Reading a Designed Interface on NrnA, Replacement by Replacement

The target is the bifunctional oligoribonuclease and PAP phosphatase NrnA from Corynebacterium, in a sequence that may be only one of its domains.

Target sequence: MGAKQPVIVLDHHATNEGFGDINLVDAQAESTTSIVYDLCQALGVEITPDIAKCLYAGLVSDTGGFRWGRPRIHELAQSLVEHGADIQQISHNLVDTYSLDDVRLIGQVLVSLRTGQSTRNSTGTNVNIVIACGIIAWLKGHSRDAVESIADYVRGLQGVDLAVVLKEYAQQTWTISLRSDSWDVAAIAGVCGGGGHVHAAGMTLYGTEQEIIGDIVAAVAAAPETAKL

Starting binder, 89 residues: MRVNASTPDGSLLLLPRFTDDDGPLKFSRFSVDSSDLGRELRLEDDDGDAFRVKLERISDDELEITARPDDDDDDDAVTQIVPLPESFR

This is the structural model for those sequences.
């Protein structure tokens, strides 16, 4: 039997045990983008404009549009632009390509925003919640990208600890997005079997809109004490 | 009491919520699988709160969940229909 090819593992999770032949683990990395960028530099691989575009998109996605991460994320972004990532083209293709009907959908959801509150079981601390809700009749025929963008509009509301976006892509089946700067939403989603990143997570729940909101309020109340950042 | 479900990886988690008049909102999680079909289960959390649940496959693609508090009669039962989890196929 001939020798097997070496295994290279790229990871930014602190729990990676380094099972490959060559391991690049940076638990402090904000995104796989920073790891791939450093690998390209170490190997002398040219970062072409197409590579720079993909890395830039990944960086934007994993940092919530540069809302979190170490200051290095800005150096990486600058370098990727210098290698040919076209910010205007990327913004047009990835962020700004909604139809008129999609924009009207976003407006409809935003007009119907509600606020709520959950009280933490462990501390009694109140968690202020904003709820954006798209029912199946509204979402039919619209791009998933436009529907998924709704979270970006609500996450920055003053006086809000947790933004919740309810999306009924199938009858009484809710794909739920959670966003927060001050709460670990992956931990909150984990109560309901979901997950994601610390600042952006989700889950799927079944039932009526009112039942789902009650479940989320209860999940926030029950989430581990460490969910507070 | 309310019981919802989640299917995070094609499996089934039951998500009971228990409320007392004076107590905090409480949320528990129980994994169940296809071997539990057709029989009534009694599930109890670490605090001693219990409920009974019955899982029935009602079509090729649907699972019916009927739940009630352990110490209440059948009039308090709630029923919901969810997509059949992949692990039940």
């Amino acid at each position: 039997m001939g020798a097997k090819q070496p295994v290279i593992v790229l990871d930014h999770h602190a729990t990676n045990e380094g099972f490959g032949d060559i391991n690049l683990v940076d638990a402090q990395a904000e995104s796989t983008t920073s790891i791939v960028y450093d690998l390209c530099q170490a190997l002398g691989v040219e970062i072409t404009p197409d590579i720079a575009k993909c890395l830039y998109a990944g960086l934007v996605s994993d940092t919530g549009g540069f809302r979190w991460g170490r200051p290095r994320i800005h150096e990486l972004a600058q370098s990727l632009v210098e290698h040919g990532a076209d910010i205007q083209q990327i913004s047009h293709n990835l962020v700004d390509t909604y139809s008129l009907d999609d924009v009207r959908l976003i407006g409809q959801v935003l007009v119907s925003l509600r606020t709520g509150q959950s009280t933490r079981n462990s501390t009694g601390t109140n968690v202020n919640i904003v709820i954006a809700c798209g029912i199946i009749a509204w979402l039919k025929g619209h791009s998933r990208d436009a529907v998924e963008s709704i979270a970006d509009y609500v996450r920055g509301l003053q006086g809000v600890d947790l933004a919740v976006v309810l999306k009924e892509y199938a009858q009484q089946t809710w794909t739920i997005s959670l966003r927060s700067d001050s709460w670990d939403v992956a931990a909150i989603a984990g109560v309901c079997g979901g997950g994601g990143h610390v600042h952006a997570a989700g889950m799927t729940l079944y039932g009526t809109e009112q039942e789902i909101i009650g479940d989320i309020v209860a999940a926030v109340a029950a989430a581990p004490e460490t969910a507070k950042l | 009491m309310r019981v919802n479900a989640s299917t995070p990886d094609g499996s089934l988690l039951l998500l009971p919520r228990f409320t007392d008049d004076d107590g905090p909102l409480k949320f528990s999680r129980f994994s169940v699988d296809s071997s539990d079909l057709g029989r009534e289960l009694r599930l109890e959390d670490d605090d001693g709160d219990a409920f009974r649940v019955k899982l029935e496959r009602i079509s090729d693609d649907e699972l019916e969940i009927t739940a009630r508090p352990d110490d209440d009669d059948d009039d308090d039962a709630v029923t919901q229909i969810v997509p059949l989890p992949e692990s039940f196929r």

Every complex discussed here is a predicted structure, and every verdict on binding is computed from the interface in that prediction; nothing has been measured.

1. We begin with the starting design as the baseline, and with Phe27Met. Phe27 sits on a strand of the binder, its ring against Val191, Cys192, Asp215, Ala218 and Ala219 in the target's helices. With methionine there, the design is a better predicted binder and becomes the new baseline. Met27 keeps Val191, Asp215 and Ala218 but loses Cys192 and Ala219. Fewer contacts with a better result is not something the contact list explains; all we can say is that the aromatic ring isn't required.

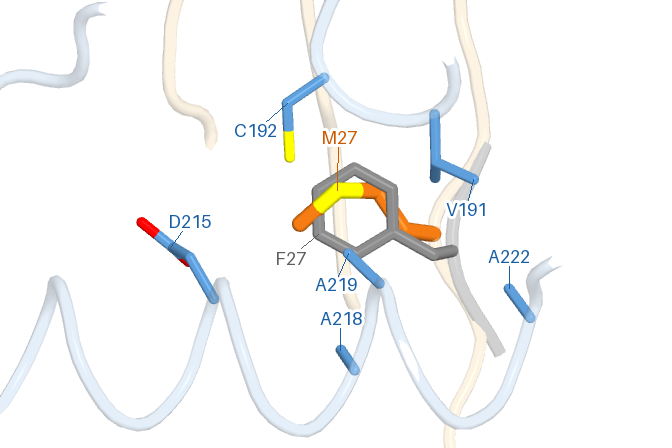
Phe27Met in close-up, with the old side chain gray, the new one orange and target residues, including Val191, Cys192, Asp215 and Ala218, blue. The close-ups each come from a single predicted structure, whose polar contacts are dashed; some don't hold up in repeat predictions, and the text doesn't count them.

2. Next comes Ala5Gln, on the binder's first strand. Ala5 only grazes the target strand residues Thr204, Leu205 and Tyr206. Predicted affinity decreases sharply, and the baseline stays. Gln5 now rests against Tyr206, and the binder's Pro8 gains contact with target Gly193, while the binder's Gln80 lets go of Tyr206. One contact is traded for others, so the contacts don't account for so large a drop.

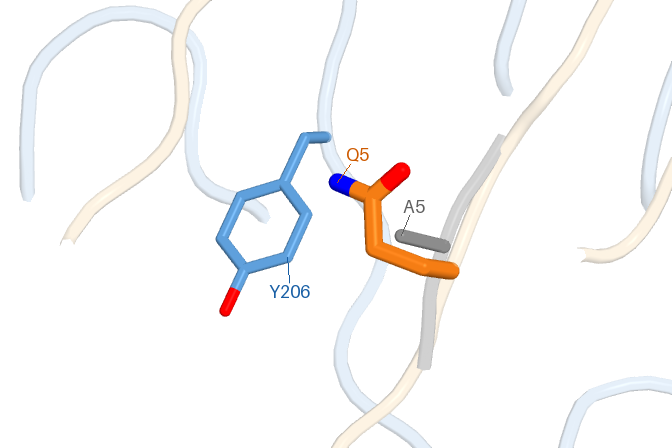
Ala5Gln in close-up, with target Tyr206.

3. Round three is Arg2Tyr, also on the first strand. Arg2 forms salt bridges with the target's Glu211 and Asp215, and its side chain hydrogen-bonds to the backbone of Tyr206. The variant is a far poorer predicted binder and is set aside. The prediction no longer places it on the target with confidence, so there are no new contacts to read. A likely reason is charge: tyrosine is neutral and can't form salt bridges with two acidic residues.

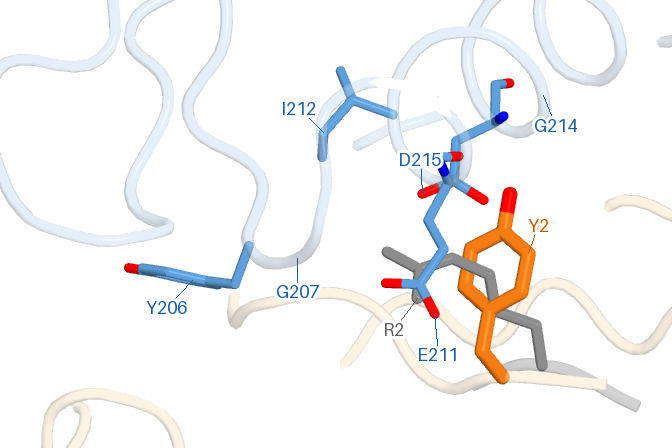
Arg2Tyr, laid onto the earlier design's pose, near target Tyr206, Glu211 and Asp215.

4. Now Leu15Gln, on the binder's second strand. Leu15 lies against target Cys192, in a helix. Predicted affinity falls a long way, and the baseline is unchanged. Again the modelled complex can't be trusted to show where Gln15 goes. The probable trouble is polarity, since glutamine puts an amide where a greasy side chain had been.

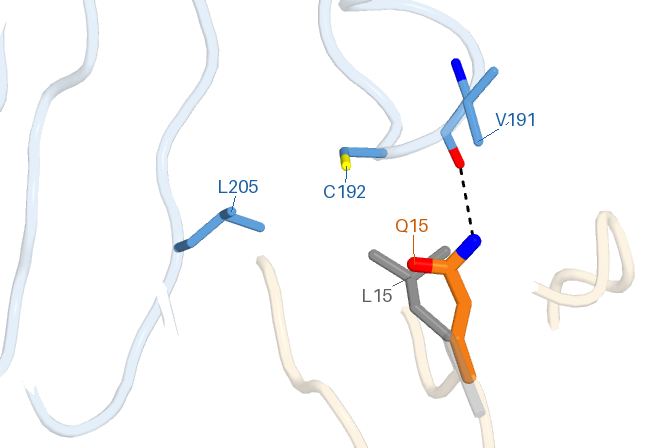
Leu15Gln in close-up, with target Val191, Cys192 and Leu205.

5. The replacement here is Arg29Leu, in a binder loop. Arg29 reaches the target's Gly190 with a side-chain hydrogen bond to its backbone, and also lies against Val191. Much poorer predicted binding follows, and arginine stays in the baseline. No reliable placement comes out of the prediction. Leucine could still touch a valine, but its side chain can't hydrogen-bond, which may be what matters.

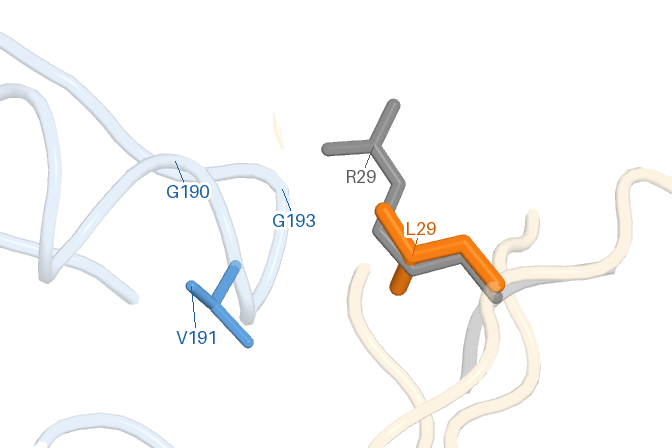
Arg29Leu, laid onto the earlier design's pose, near target Gly190, Val191 and Gly193.

6. Round six makes four replacements at once: Arg2Glu + Ala5Leu + Leu15Arg + Leu25Phe. We have met the first three positions. Leu25, on the third strand, hydrogen-bonds through its backbone to target Asn121 and rests its side chain on Ala218. The combination is a far poorer predicted binder, so none of it is kept. The docked arrangement is lost, and no single replacement can be blamed. Arg2Glu is a plausible contributor, since it sets a negative charge near Glu211 and Asp215.

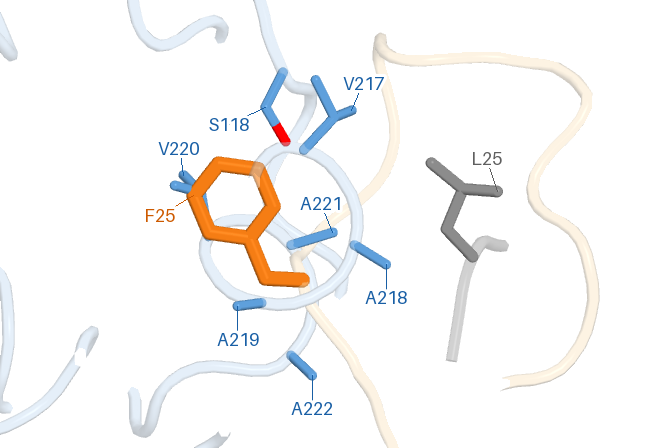
Leu25Phe, one of the four replacements, laid onto the earlier design's pose near target Val217, Ala218 and Ala221.

7. Another set of four: Ser6Leu + Leu25Phe + Met27Lys + Pro83Ala. In the baseline, Ser6 hydrogen-bonds through its side chain to the backbone of target Cys192, Met27 covers Val191, Asp215 and Ala218, and Pro83, near the binder's end, sits against Tyr206. Predicted affinity drops steeply, and the baseline survives intact. The binder has no dependable position on the target. Ser6Leu removes a side chain that could hydrogen-bond, which may contribute, but the four effects can't be separated.

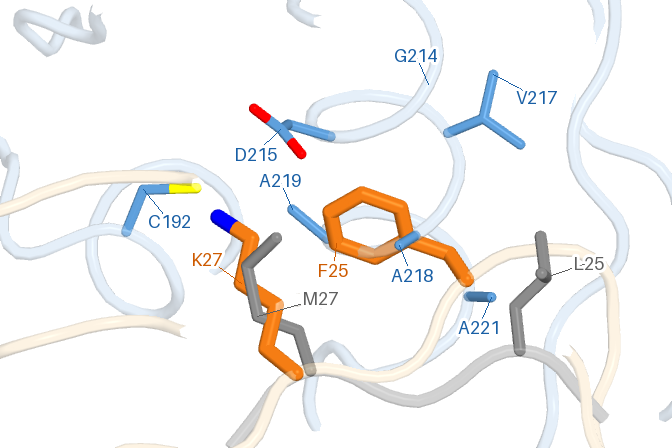
Leu25Phe and Met27Lys, laid onto the earlier design's pose near target Cys192, Asp215, Val217 and Ala218.

8. Round eight combines Arg2Phe + Ser6Met + Leu25Phe + Met27Asp. All four positions are familiar: Arg2 with its acidic partners, Ser6 at the Cys192 backbone, Leu25 beside Ala218, and Met27 over Val191, Asp215 and Ala218. The result is a much poorer predicted binder, and we return to the baseline. Confidence in the complex is gone once more. Arg2Phe gives up the positive charge and Met27Asp brings a negative one close to Asp215; either could hurt, though the share of each is unknown.

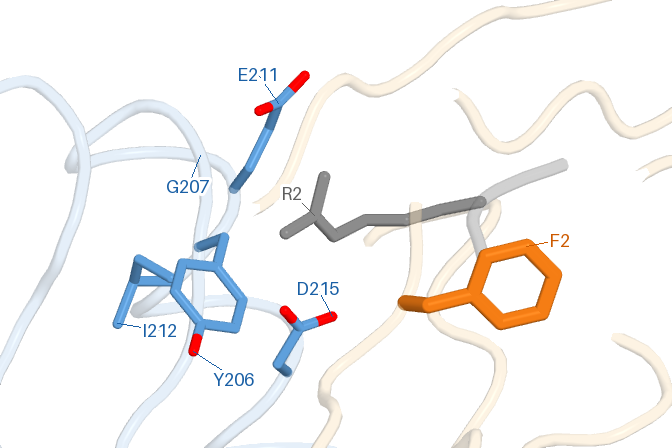
Arg2Phe, one of the four replacements, laid onto the earlier design's pose near target Tyr206, Glu211 and Asp215.

9. Arg17Gln, back to a single replacement, is on the second strand. Arg17 forms a salt bridge with target Asp215 and also rests on Gly214. Predicted affinity decreases by a large margin, and arginine remains. This time we can see the new contacts: Gln17 hydrogen-bonds to Asp215 and touches Ala218. Elsewhere, the binder's Arg2 loses its contact with Asp215, and Gln80 loses Tyr206. A neutral side chain can still hydrogen-bond to the aspartate, but the salt bridge is gone, and that is the likely cost.

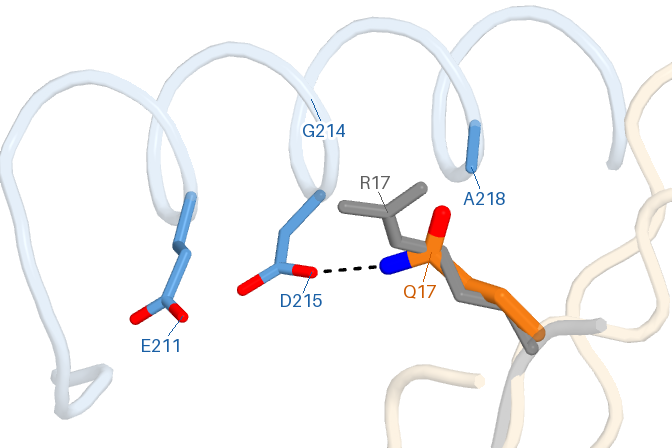
Arg17Gln in close-up, with target Glu211, Gly214, Asp215 and Ala218.

10. Position 25 returns, alone, as Leu25Lys. Leu25 offers a backbone hydrogen bond to Asn121 and side-chain contact with Ala218. The lysine variant is a better predicted binder, and it replaces the baseline. Lys25 keeps the backbone bond and now lies along Val217, Ala218 and Ala221. The binder's Met27 regains Cys192, while Gln80 loses a hydrogen bond to the backbone of Tyr206. Lysine's long hydrocarbon stretch probably lets it cover these small nonpolar residues while its charged end stays in water.

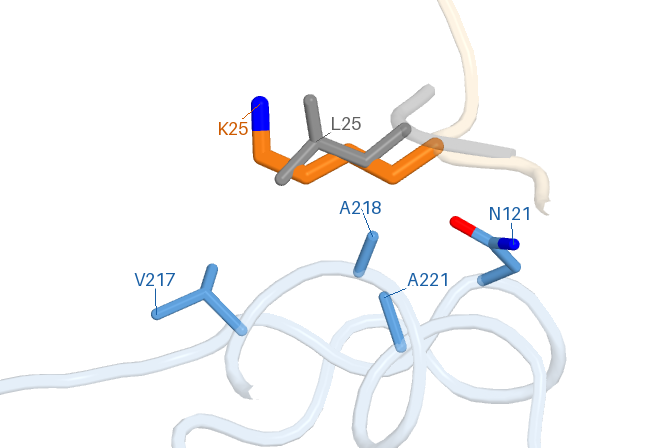
Leu25Lys in close-up, with target Asn121, Val217, Ala218 and Ala221.

11. With Lys25 in the baseline, we try Pro83Val. Pro83 is on the binder's last strand, against the ring of target Tyr206. Valine makes a far poorer predicted binder, and proline is retained. Val83 hardly reaches Tyr206. Both side chains are nonpolar, so greasiness alone isn't enough; proline's rigid ring may simply suit the tyrosine better.

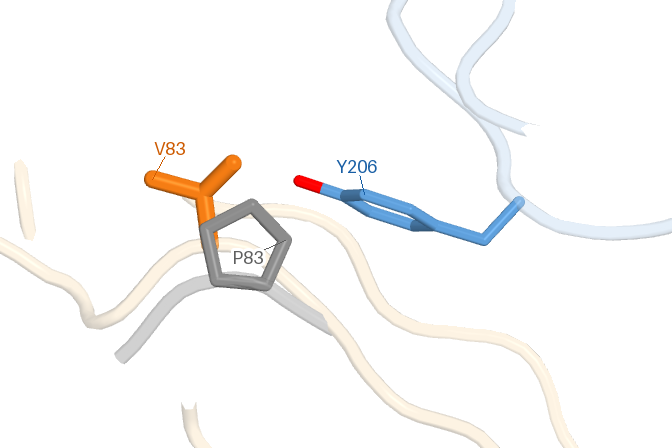
Pro83Val in close-up, with target Tyr206.

12. The same position, now Pro83Thr, starts from the same proline contact with Tyr206. Here too predicted affinity falls heavily, leaving the baseline as it was. Thr83 makes only slight contact with Tyr206, and the binder's Asn4 and Gln80 lose their packing against that tyrosine as well. Like valine, threonine lacks proline's ring, which is consistent with the loss.

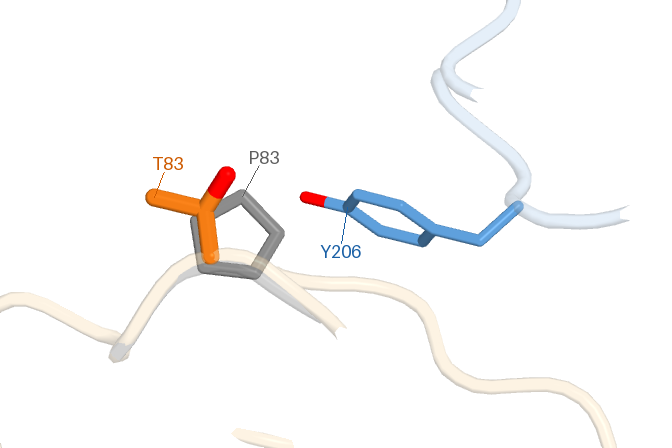
Pro83Thr in close-up, with target Tyr206.

13. Leu15Arg comes up by itself, having appeared earlier in a group. Leu15 is still the nonpolar neighbor of target Cys192. On its own, the replacement gives a much poorer predicted binder, and leucine stays. The prediction finds no convincing seat for the variant. As with glutamine here, a polar side chain has replaced a nonpolar one, and that is the likeliest objection.

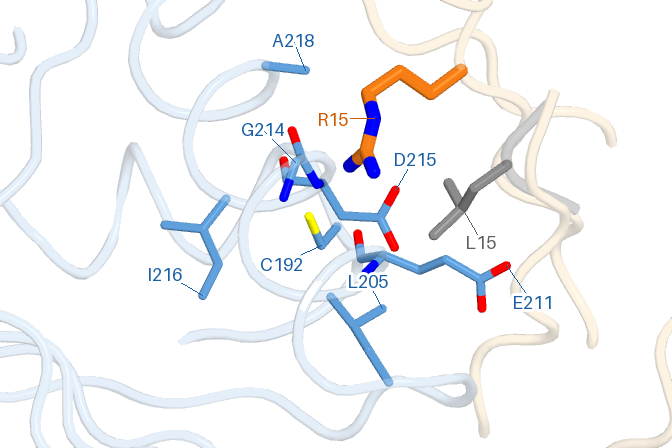
Leu15Arg, laid onto the earlier design's pose near target Cys192, Leu205, Glu211 and Asp215.

14. Round fourteen joins Pro24Asn + Met27Ile + Ser34Glu + Gln80Val. Pro24 just brushes target Asn121, Met27 lies on Cys192 and Asp215, Ser34 has no steady contact, and Gln80 rests on Tyr206. Together they give a better predicted binder, and all four enter the baseline. Asn24 now sits firmly against Asn121, Ile27 covers Val191, Ala218 and Ala219, Val80 keeps Tyr206, and Glu34 still touches nothing steadily. Ile27's nonpolar surroundings look favorable, but the gain belongs to the set.

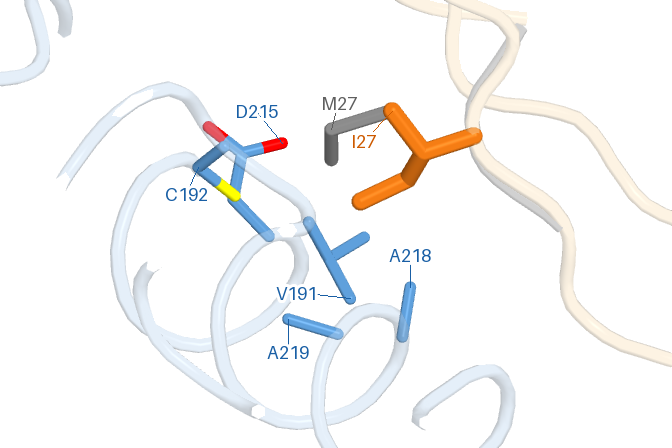
Met27Ile, one of the four replacements, in close-up with target Val191, Cys192, Asp215, Ala218 and Ala219.

15. Finally, Pro83Met, with Pro83 again resting on target Tyr206. Predicted affinity decreases greatly, and the baseline holds. The whole binder shifts in the predicted complex, and Met83 finds no steady contact. Methionine is nonpolar and larger than valine, so extra bulk doesn't replace proline either.

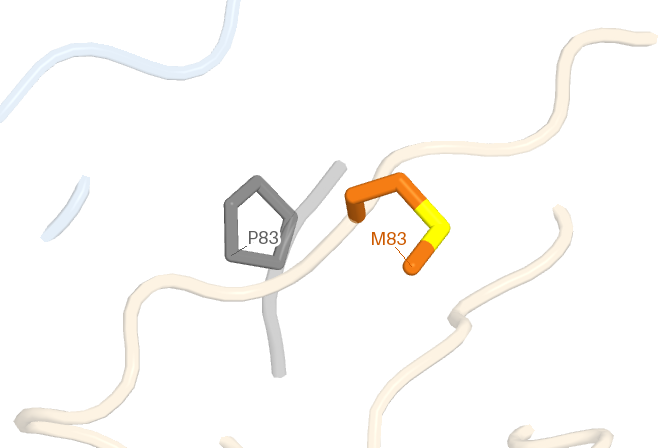
Pro83Met, with the old binder laid onto the new pose and no target residue close enough to be drawn.

The best design is therefore the one from round fourteen, a far better predicted binder than the start. It carries Pro24Asn, Leu25Lys, Phe27Ile, Ser34Glu and Gln80Val relative to the starting sequence.

Final binder: MRVNASTPDGSLLLLPRFTDDDGNKKISRFSVDESDLGRELRLEDDDGDAFRVKLERISDDELEITARPDDDDDDDAVTVIVPLPESFR

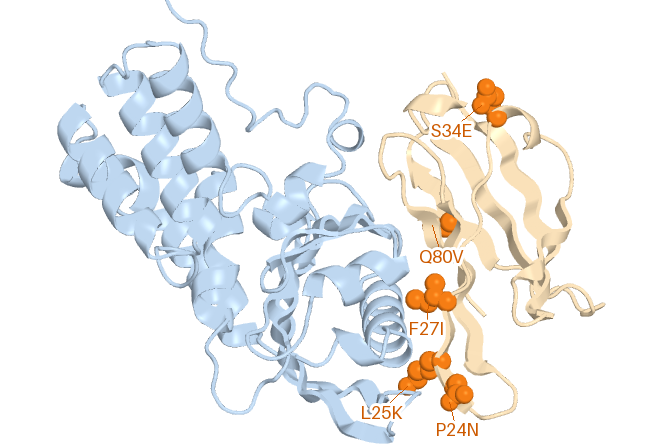
The whole final complex, with the target pale blue, the binder pale orange and the side chains that differ from the start shown as orange spheres.

What does this target want from a binder? The predictions favor positive charge facing its acidic helix residues: arginine at binder position 2 for Glu211, and at 17 for Asp215. Neutral replacements did badly alone at both, even when glutamine kept a hydrogen bond. Arginine is also favored at 29, by the backbone of Gly190, though only leucine was tried against it.

Beside Cys192, position 15 calls for a nonpolar side chain; glutamine and arginine each failed there alone. Position 27, over Val191 and Ala218, accepts methionine and, within a winning set, isoleucine. Lysine and aspartate there appeared only in losing groups, so the case against charge is suggestive.

At 25, lysine is favored over leucine, lying across Val217 and Ala218; phenylalanine was never tested alone. At 83, keep proline against Tyr206: valine, threonine and methionine all failed singly. Keep alanine at 5, where glutamine failed for reasons the contacts don't show. Serine at 6, bonded to the backbone of Cys192, is worth keeping, but its replacements were tested only in groups. The benefits of asparagine at 24, glutamate at 34 and valine at 80 remain unseparated.

Above all, the predictions warn against giving up the arginines' charge, putting polar groups beside Cys192, or replacing the proline at Tyr206.